The starting design is an 87-residue helical minibinder against a response regulatory domain-containing protein from Planctomycetota. Nothing here has been assayed: the structures and all effects on binding are model predictions.

Target: MKKRVLDVGNCVPDHSSIKHFLGKHFDCEVMQADGAEDALAALRSGPVDLVLVNRKLDMDYSDGIEIIRQIKADADLAKVPAMLITNYDEHQQAAMEIGALRGFGKLELAKPETVAKLQPILGKAKA

Starting design: GGGEGEEEVRRELRRLVREIEELLRELGQLARERDFPPDDEQVEESRERMRYLARLARQGEDAEIYIELIEELKEYLKKRIRRIRSQ

Co-folded model of the target and the binder:
Amino acid sequence: MKKRVLDVGNCVPDHSSIKHFLGKHFDCEVMQADGAEDALAALRSGPVDLVLVNRKLDMDYSDGIEIIRQIKADADLAKVPAMLITNYDEHQQAAMEIGALRGFGKLELAKPETVAKLQPILGKAKA
Amino acid sequence: GGGEGEEEVRRELRRLVREIEELLRELGQLARERDFPPDDEQVEESRERMRYLARLARQGEDAEIYIELIEELKEYLKKRIRRIRSQ
Repeated sequence: MKKRVLDVGNCVPDHSSIKHFLGKHFDCEVMQADGAEDALAALRSGPVDLVLVNRKLDMDYSDGIEIIRQIKADADLAKVPAMLITNYDEHQQAAMEIGALRGFGKLELAKPETVAKLQPILGKAKA
Repeated sequence: GGGEGEEEVRRELRRLVREIEELLRELGQLARERDFPPDDEQVEESRERMRYLARLARQGEDAEIYIELIEELKEYLKKRIRRIRSQ
């Protein structure tokens, strides 16, 4: 069963790295959004198993946690697992307080702990 | 494999790594001078991605794919620097 991941607010190279990492370890499709408008549209257009939101949106440097807040405040979307992408623990804590799962940072993409964190959502890891 | 091709790939990779390190140093300096994104997290993340991709490219298998991803990063950094300088 192929999982669907929405990656929000990353520049093209960071999105490419996240897509490569996820595809290496999981049977999933990774979609890209730049900000709240297209992220919410994507969430409403079809099933999404996980939303990853960058701490600072590449397009305008606004705080990505606000997108998570909007997702969790929407009755139709609140059940979608959401994670903030940041290496900073204080920002992960803030996201969890509004309903996100503890996410990960881009410096953690090579770590096996990141794969283990994602398995309950994305299924059994490859290799 | 293939002597000349492999050495050319390694030479291209060394050049790209040097260029990106220079761009990252410049970007970090500009960001600190302007108190403006990218912040230290963004710069550090880009450096680690470059190092990771370069390691994969040196392993030889599908090196061209990883070099292409490194080129993508280089072009993004150049664009970001130009944008900051034009402000």

The binder docks through helices 2 and 3 and the loop before helix 2. On helix 2, Glu41, Glu45 and Arg49 form salt bridges with the target's Arg55, Lys106 and Asp14, respectively. Helix 3 runs past the target's His20, Ser16 and Pro13 to its Asp58 and Tyr61. Each mutant is a variant of the binder, built on the running best and compared with it.

## Mutant 1: D39E

Loop residue Asp39 forms a salt bridge with target Arg55. Lengthening it to glutamate is predicted to be tolerated, with no real gain, and the starting design stays. Glu39 keeps the bridge, so either acid seems to serve in this pose.

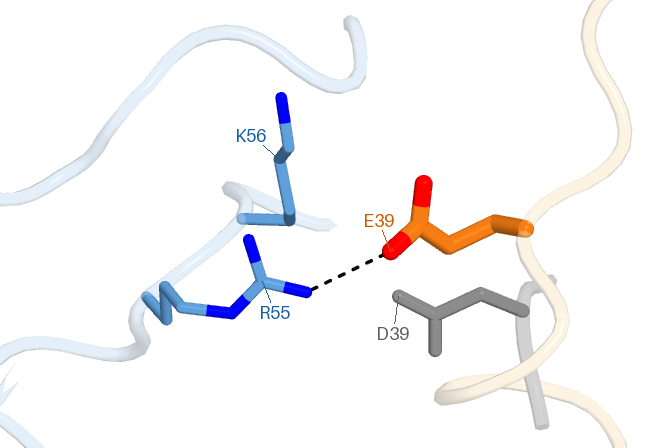
D39E near target Arg55 and Lys56, with the old side chain gray, the new one orange and target residues blue. Only one of the repeated predictions is pictured each time, with dashes for its possible hydrogen bonds; the text counts only contacts that most of the models share.

## Mutant 2: R49N

Arg49, on helix 2, lies against target Asp14 and pairs with its charge. With asparagine, predicted affinity is higher, and this becomes the running best. Asn49 hydrogen-bonds to target Asp14 and Ser17. A short amide may fit this polar spot better than a long, flexible cation.

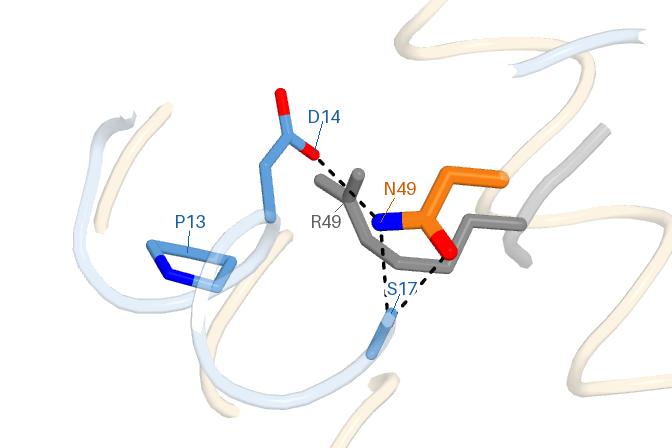
R49N with target Pro13, Asp14 and Ser17.

## Mutant 3: Q42A

Gln42, on helix 2, only grazes target Lys56 and Tyr61. Alanine leaves predicted affinity about the same and is not kept. It makes no lasting contact, suggesting that the glutamine contributes little at this stage.

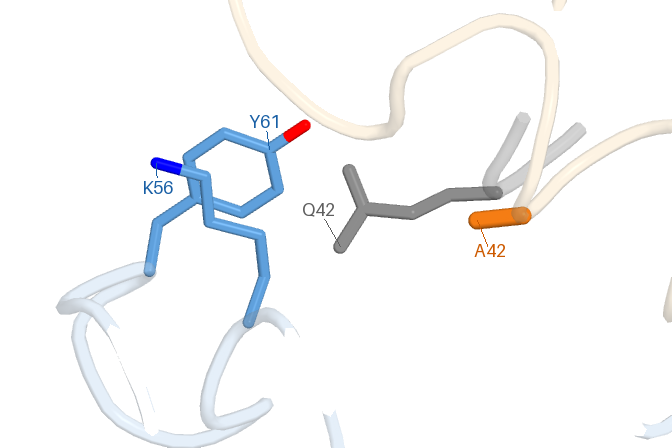
Q42A with target Lys56 and Tyr61.

## Mutant 4: Y52F + L73Y

Tyr52, on helix 2, touches target Ala110, and Leu73, on helix 3, touches target Pro13. The double mutant outperforms the running best in silico and replaces it. The pose shifts: Phe52 meets target Phe21, Leu107 and Ala110, while Tyr73 stays on Pro13. Binder Leu56 also reaches Phe21, and binder Asp39 loses its salt bridge. Dropping the hydroxyl at 52 plausibly suits this hydrophobic patch, but neither mutation is tested alone.

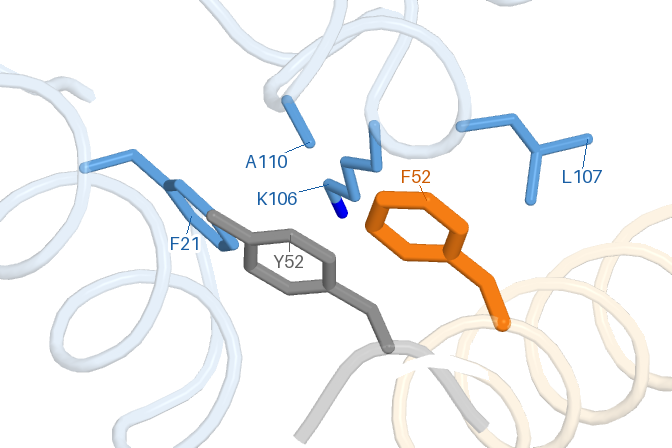
Y52F with target Phe21, Lys106, Leu107 and Ala110.

## Mutant 5: E72L

Glu72, on helix 3, rests on target Pro13 and hydrogen-bonds to target Ser16. Leucine is predicted to be advantageous and is carried forward. It gives up the hydrogen bond but retains the proline contact, probably covering that nonpolar ring without the cost of partly burying a charge.

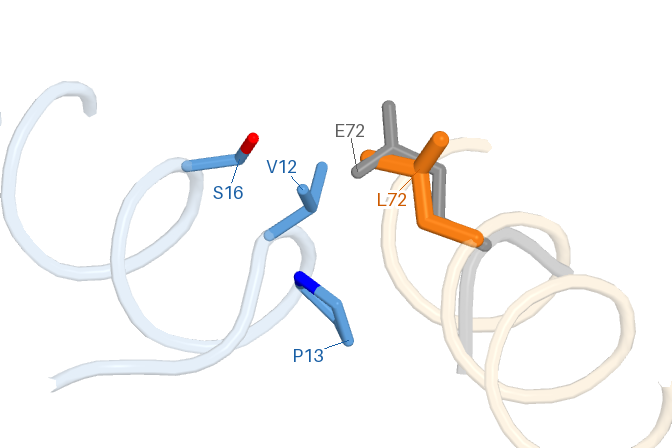
E72L with target Val12, Pro13 and Ser16.

## Mutant 6: R80E

Arg80, on helix 3, engages both the carboxylate and the backbone of target Asp58, and leans on and hydrogen-bonds to target Tyr61. Reversing its charge makes predicted affinity far lower, so arginine stays. Glu80 retains only a hydrogen bond to Tyr61. Besides losing the salt bridge, it likely repels Asp58.

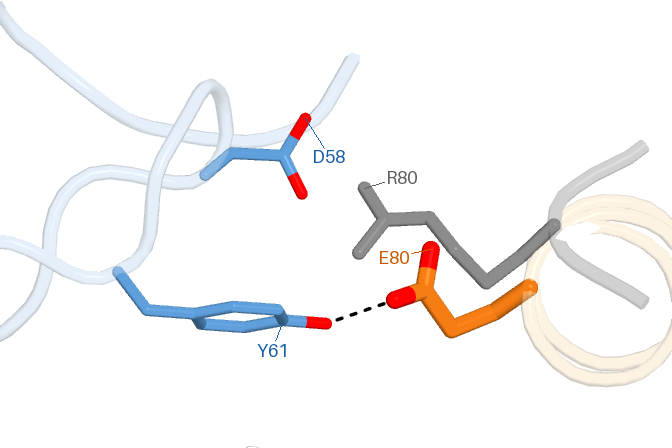
R80E with target Asp58 and Tyr61.

## Mutant 7: Y73W

Tyr73 sits on target Pro13 and hydrogen-bonds to target Asp14. Tryptophan outperforms it in silico, giving a new running best. Trp73 spreads across the target's Cys11, Pro13 and Asp14, and binder Asn49 recovers a hydrogen bond to Asp14. The broader ring seems worth more than the tyrosine's hydrogen bond.

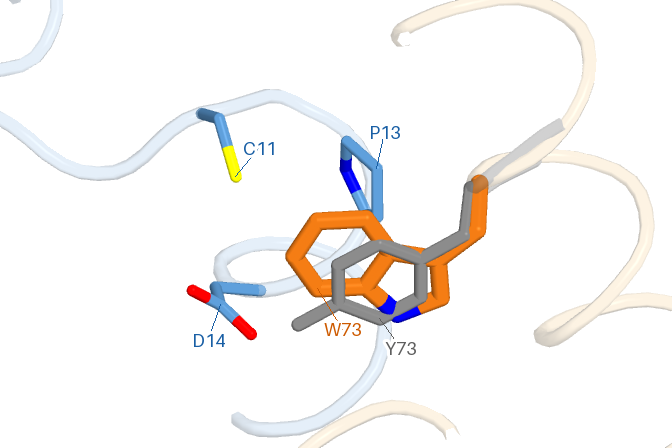
Y73W with target Cys11, Pro13 and Asp14.

## Mutant 8: P38D + Q42N

In the current pose, loop residue Pro38 and helix 2 residue Gln42 both touch target Tyr61. Changing the two is predicted to be severely damaging, and the pair is dropped. Asp38 has no stable partner, and Asn42 just brushes target Lys56. Uncovering Tyr61 is a likely cause, though this mutant cannot separate the two mutations.

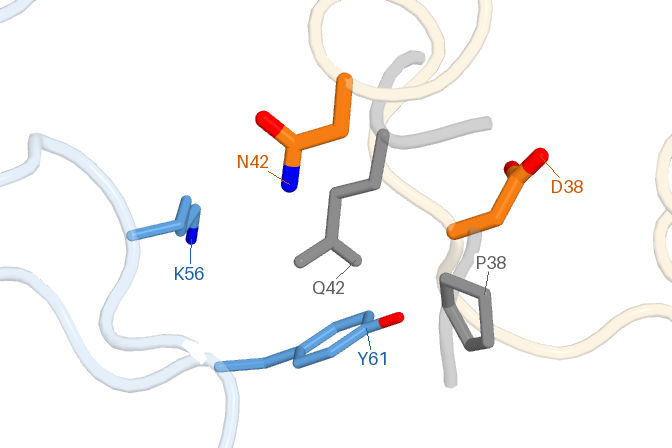
P38D + Q42N with target Lys56 and Tyr61.

## Mutant 9: D39E

Asp39 now has no persistent target contact. On this background glutamate underperforms in silico and is discarded. Glu39 finds no partner either, so its own contacts do not explain the drop, although binder Asn49 and Leu69 lose their links to target Asp14 and His20. A mutation that is neutral on one background need not be on another.

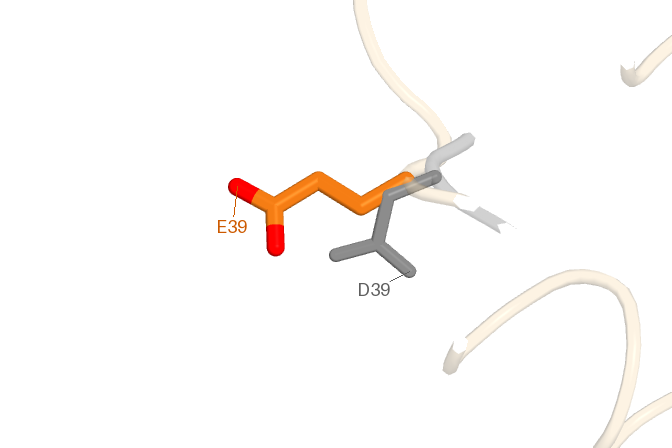
D39E, with no target residue close enough to be drawn.

## Mutant 10: E45W

Glu45, on helix 2, now forms a salt bridge with target Arg55 and lies against target Tyr88. Predicted affinity is much lower with tryptophan, so glutamate stays. Trp45 instead meets the target's Asp14, Lys106 and Leu107, while binder Asn49 and Phe52 lose contacts with those same residues. The bulky ring appears to displace its neighbors as well as forfeiting the charge pair.

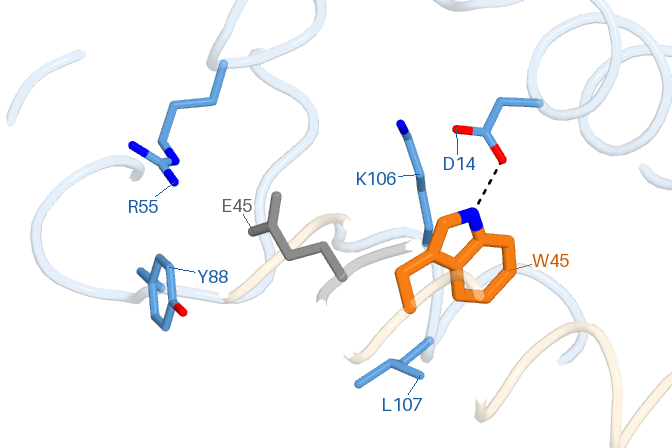
E45W with target Asp14, Arg55, Tyr88, Lys106 and Leu107.

## Mutant 11: P38D

Pro38, which rests against target Tyr61, is changed alone. The mutant underperforms by a wide margin in silico and is not kept. Asp38 again makes no lasting contact, so this mutation could by itself account for the loss in mutant 8. Proline probably offers the tyrosine a nonpolar surface and stiffens the loop.

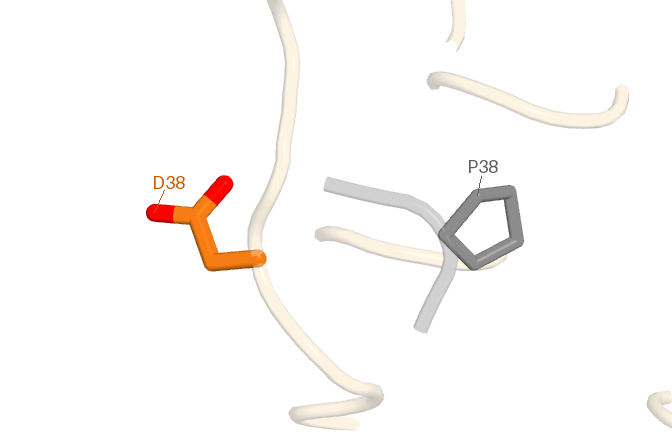
P38D, with the old binder laid onto the new pose and no target residue close enough to be drawn.

## Mutant 12: L53N

Leu53, on helix 2, makes only glancing contact with target Ser17 and Phe21. Asparagine is predicted to be tolerated, but the running best is unchanged. Asn53 hydrogen-bonds to Ser17, while binder Phe52 and Leu56 come away from Phe21. The polar gain and the hydrophobic loss may cancel.

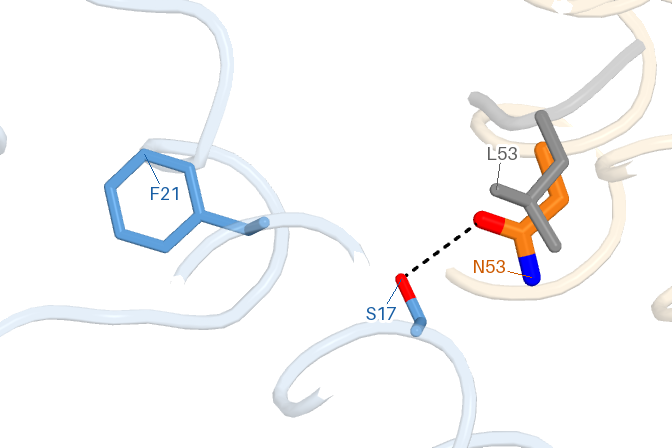
L53N with target Ser17 and Phe21.

## Mutant 13: P38D + L69I

Pro38 touches target Tyr61, and Leu69, on helix 3, lies over target Ser16 and His20. Together the mutations lower predicted affinity, and neither is kept. Asp38 again has no partner, and Ile69 trades His20 for target Pro13. P38D is the likely cause. The drop is smaller than with P38D alone, so isoleucine may compensate in part, but it is not tested by itself.

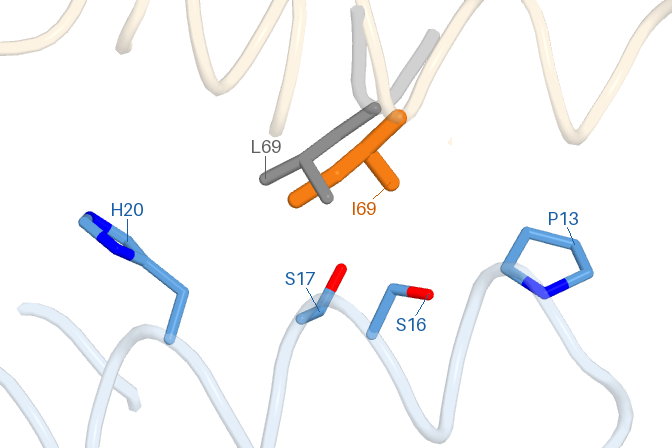
L69I with target Pro13, Ser16, Ser17 and His20.

## Mutant 14: E41K + E45P

Glu41 and Glu45, on helix 2, both pair with target Arg55 and contact target Tyr88, to which Glu41 also hydrogen-bonds. This combination is predicted to be highly damaging and is set aside. Neither new residue holds a target contact, and binder Arg80 loses its bridge to target Asp58. Lysine may be repelled by Arg55 and proline may distort the helix, but their shares cannot be separated.

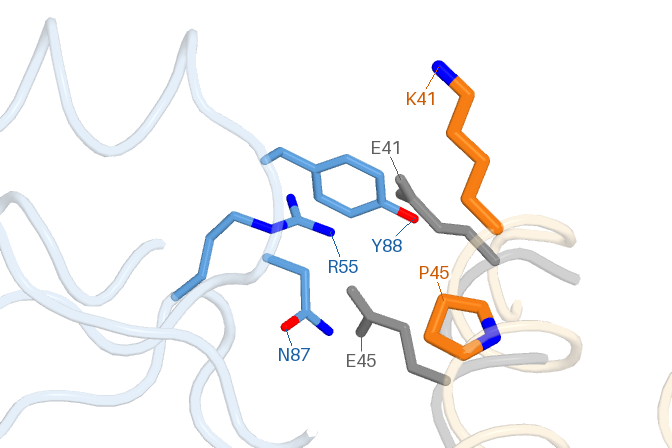
E41K + E45P with target Arg55, Asn87 and Tyr88.

## Mutant 15: I65V

Ile65, on helix 3, touches target His20. Predicted affinity is essentially unchanged with valine, and isoleucine is retained. Val65 still reaches His20, so the extra carbon seems dispensable.

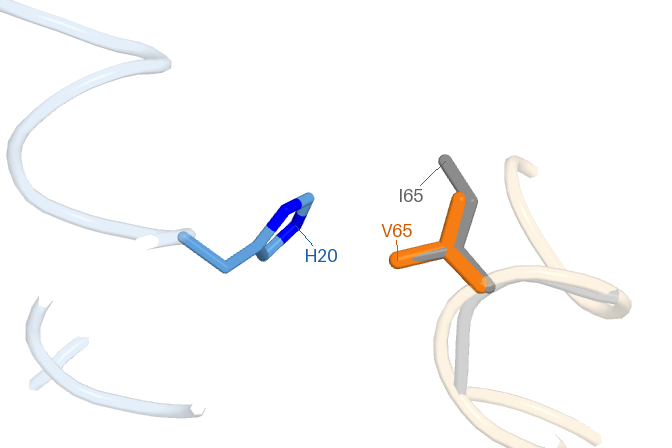
I65V with target His20.

## Mutant 16: Y66F + W73Y

On helix 3, Tyr66 contacts target Phe21, and Trp73 covers target Cys11, Pro13 and Asp14. The pair underperforms in silico and is not adopted. Phe66 keeps Phe21 and adds target His20, while Tyr73 hydrogen-bonds to Asp14 but no longer reaches Cys11. Given mutant 7, the smaller ring at 73 is the likelier cause; the effect of Y66F alone is unknown.

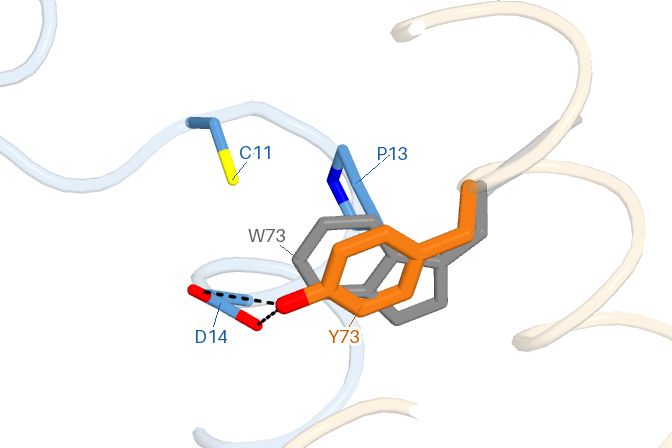
W73Y with target Cys11, Pro13 and Asp14.

## Mutant 17: E41L

Glu41 forms a salt bridge with target Arg55 and a hydrogen bond with target Tyr88. With leucine, predicted affinity is lower, so the running best stands. Leu41 touches target Tyr61 instead, and binder Asp39 pairs with Arg55. These substitutes apparently fall short of the glutamate's polar interactions.

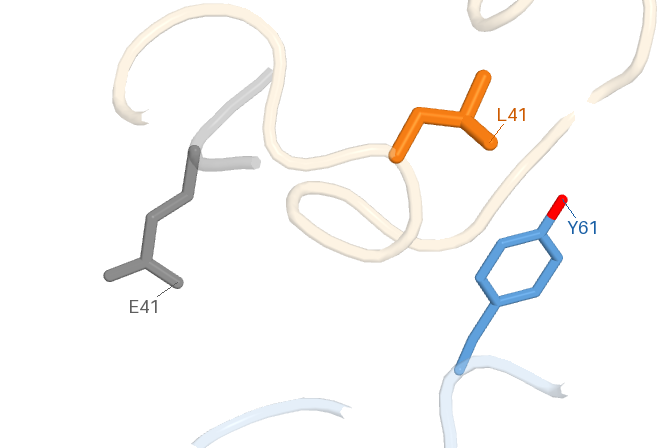
E41L with target Tyr61, the old binder laid onto the new pose.

## The best design and what the target wants

The overall best is mutant 7, which carries R49N + Y52F + E72L + L73W relative to the start. It far outperforms the starting design in silico, and its interface is predicted with confidence.

Final design: GGGEGEEEVRRELRRLVREIEELLRELGQLARERDFPPDDEQVEESRENMRFLARLARQGEDAEIYIELIELWKEYLKKRIRRIRSQ

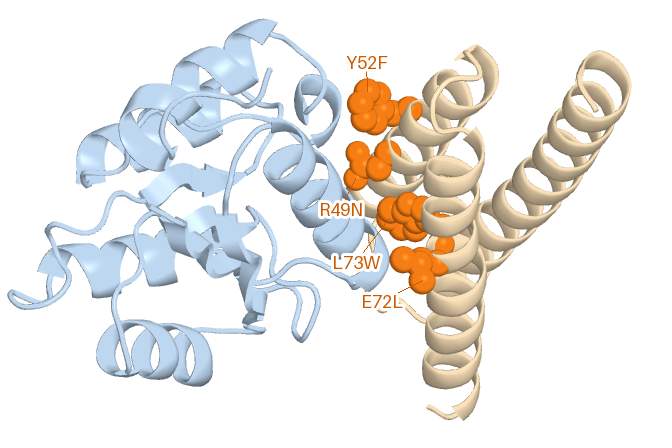
The final complex, with the target pale blue, the binder pale orange and side chains that differ from the start as orange spheres.

The predictions favor nonpolar cover for the target's Pro13, with leucine at binder position 72 and tryptophan at 73, alongside Tyr76. Binder Phe52, supported by Leu56 and Tyr66, covers the patch around target Phe21, though its individual benefit is not isolated. At 49, a short neutral amide is preferred to arginine opposite target Asp14.

Around this core, they favor acids at binder positions 41 and 45 for target Arg55 and Tyr88, arginine at 80 for target Asp58, and proline at 38 beside target Tyr61. Binder positions 53 and 65 accept the substitutions tried, as does 42 in the early pose. The changes predicted to be worth avoiding are an acid at 38 or 80, a longer acid at 39 in the final pose, and loss of either acid facing Arg55, even in exchange for new hydrophobic contacts.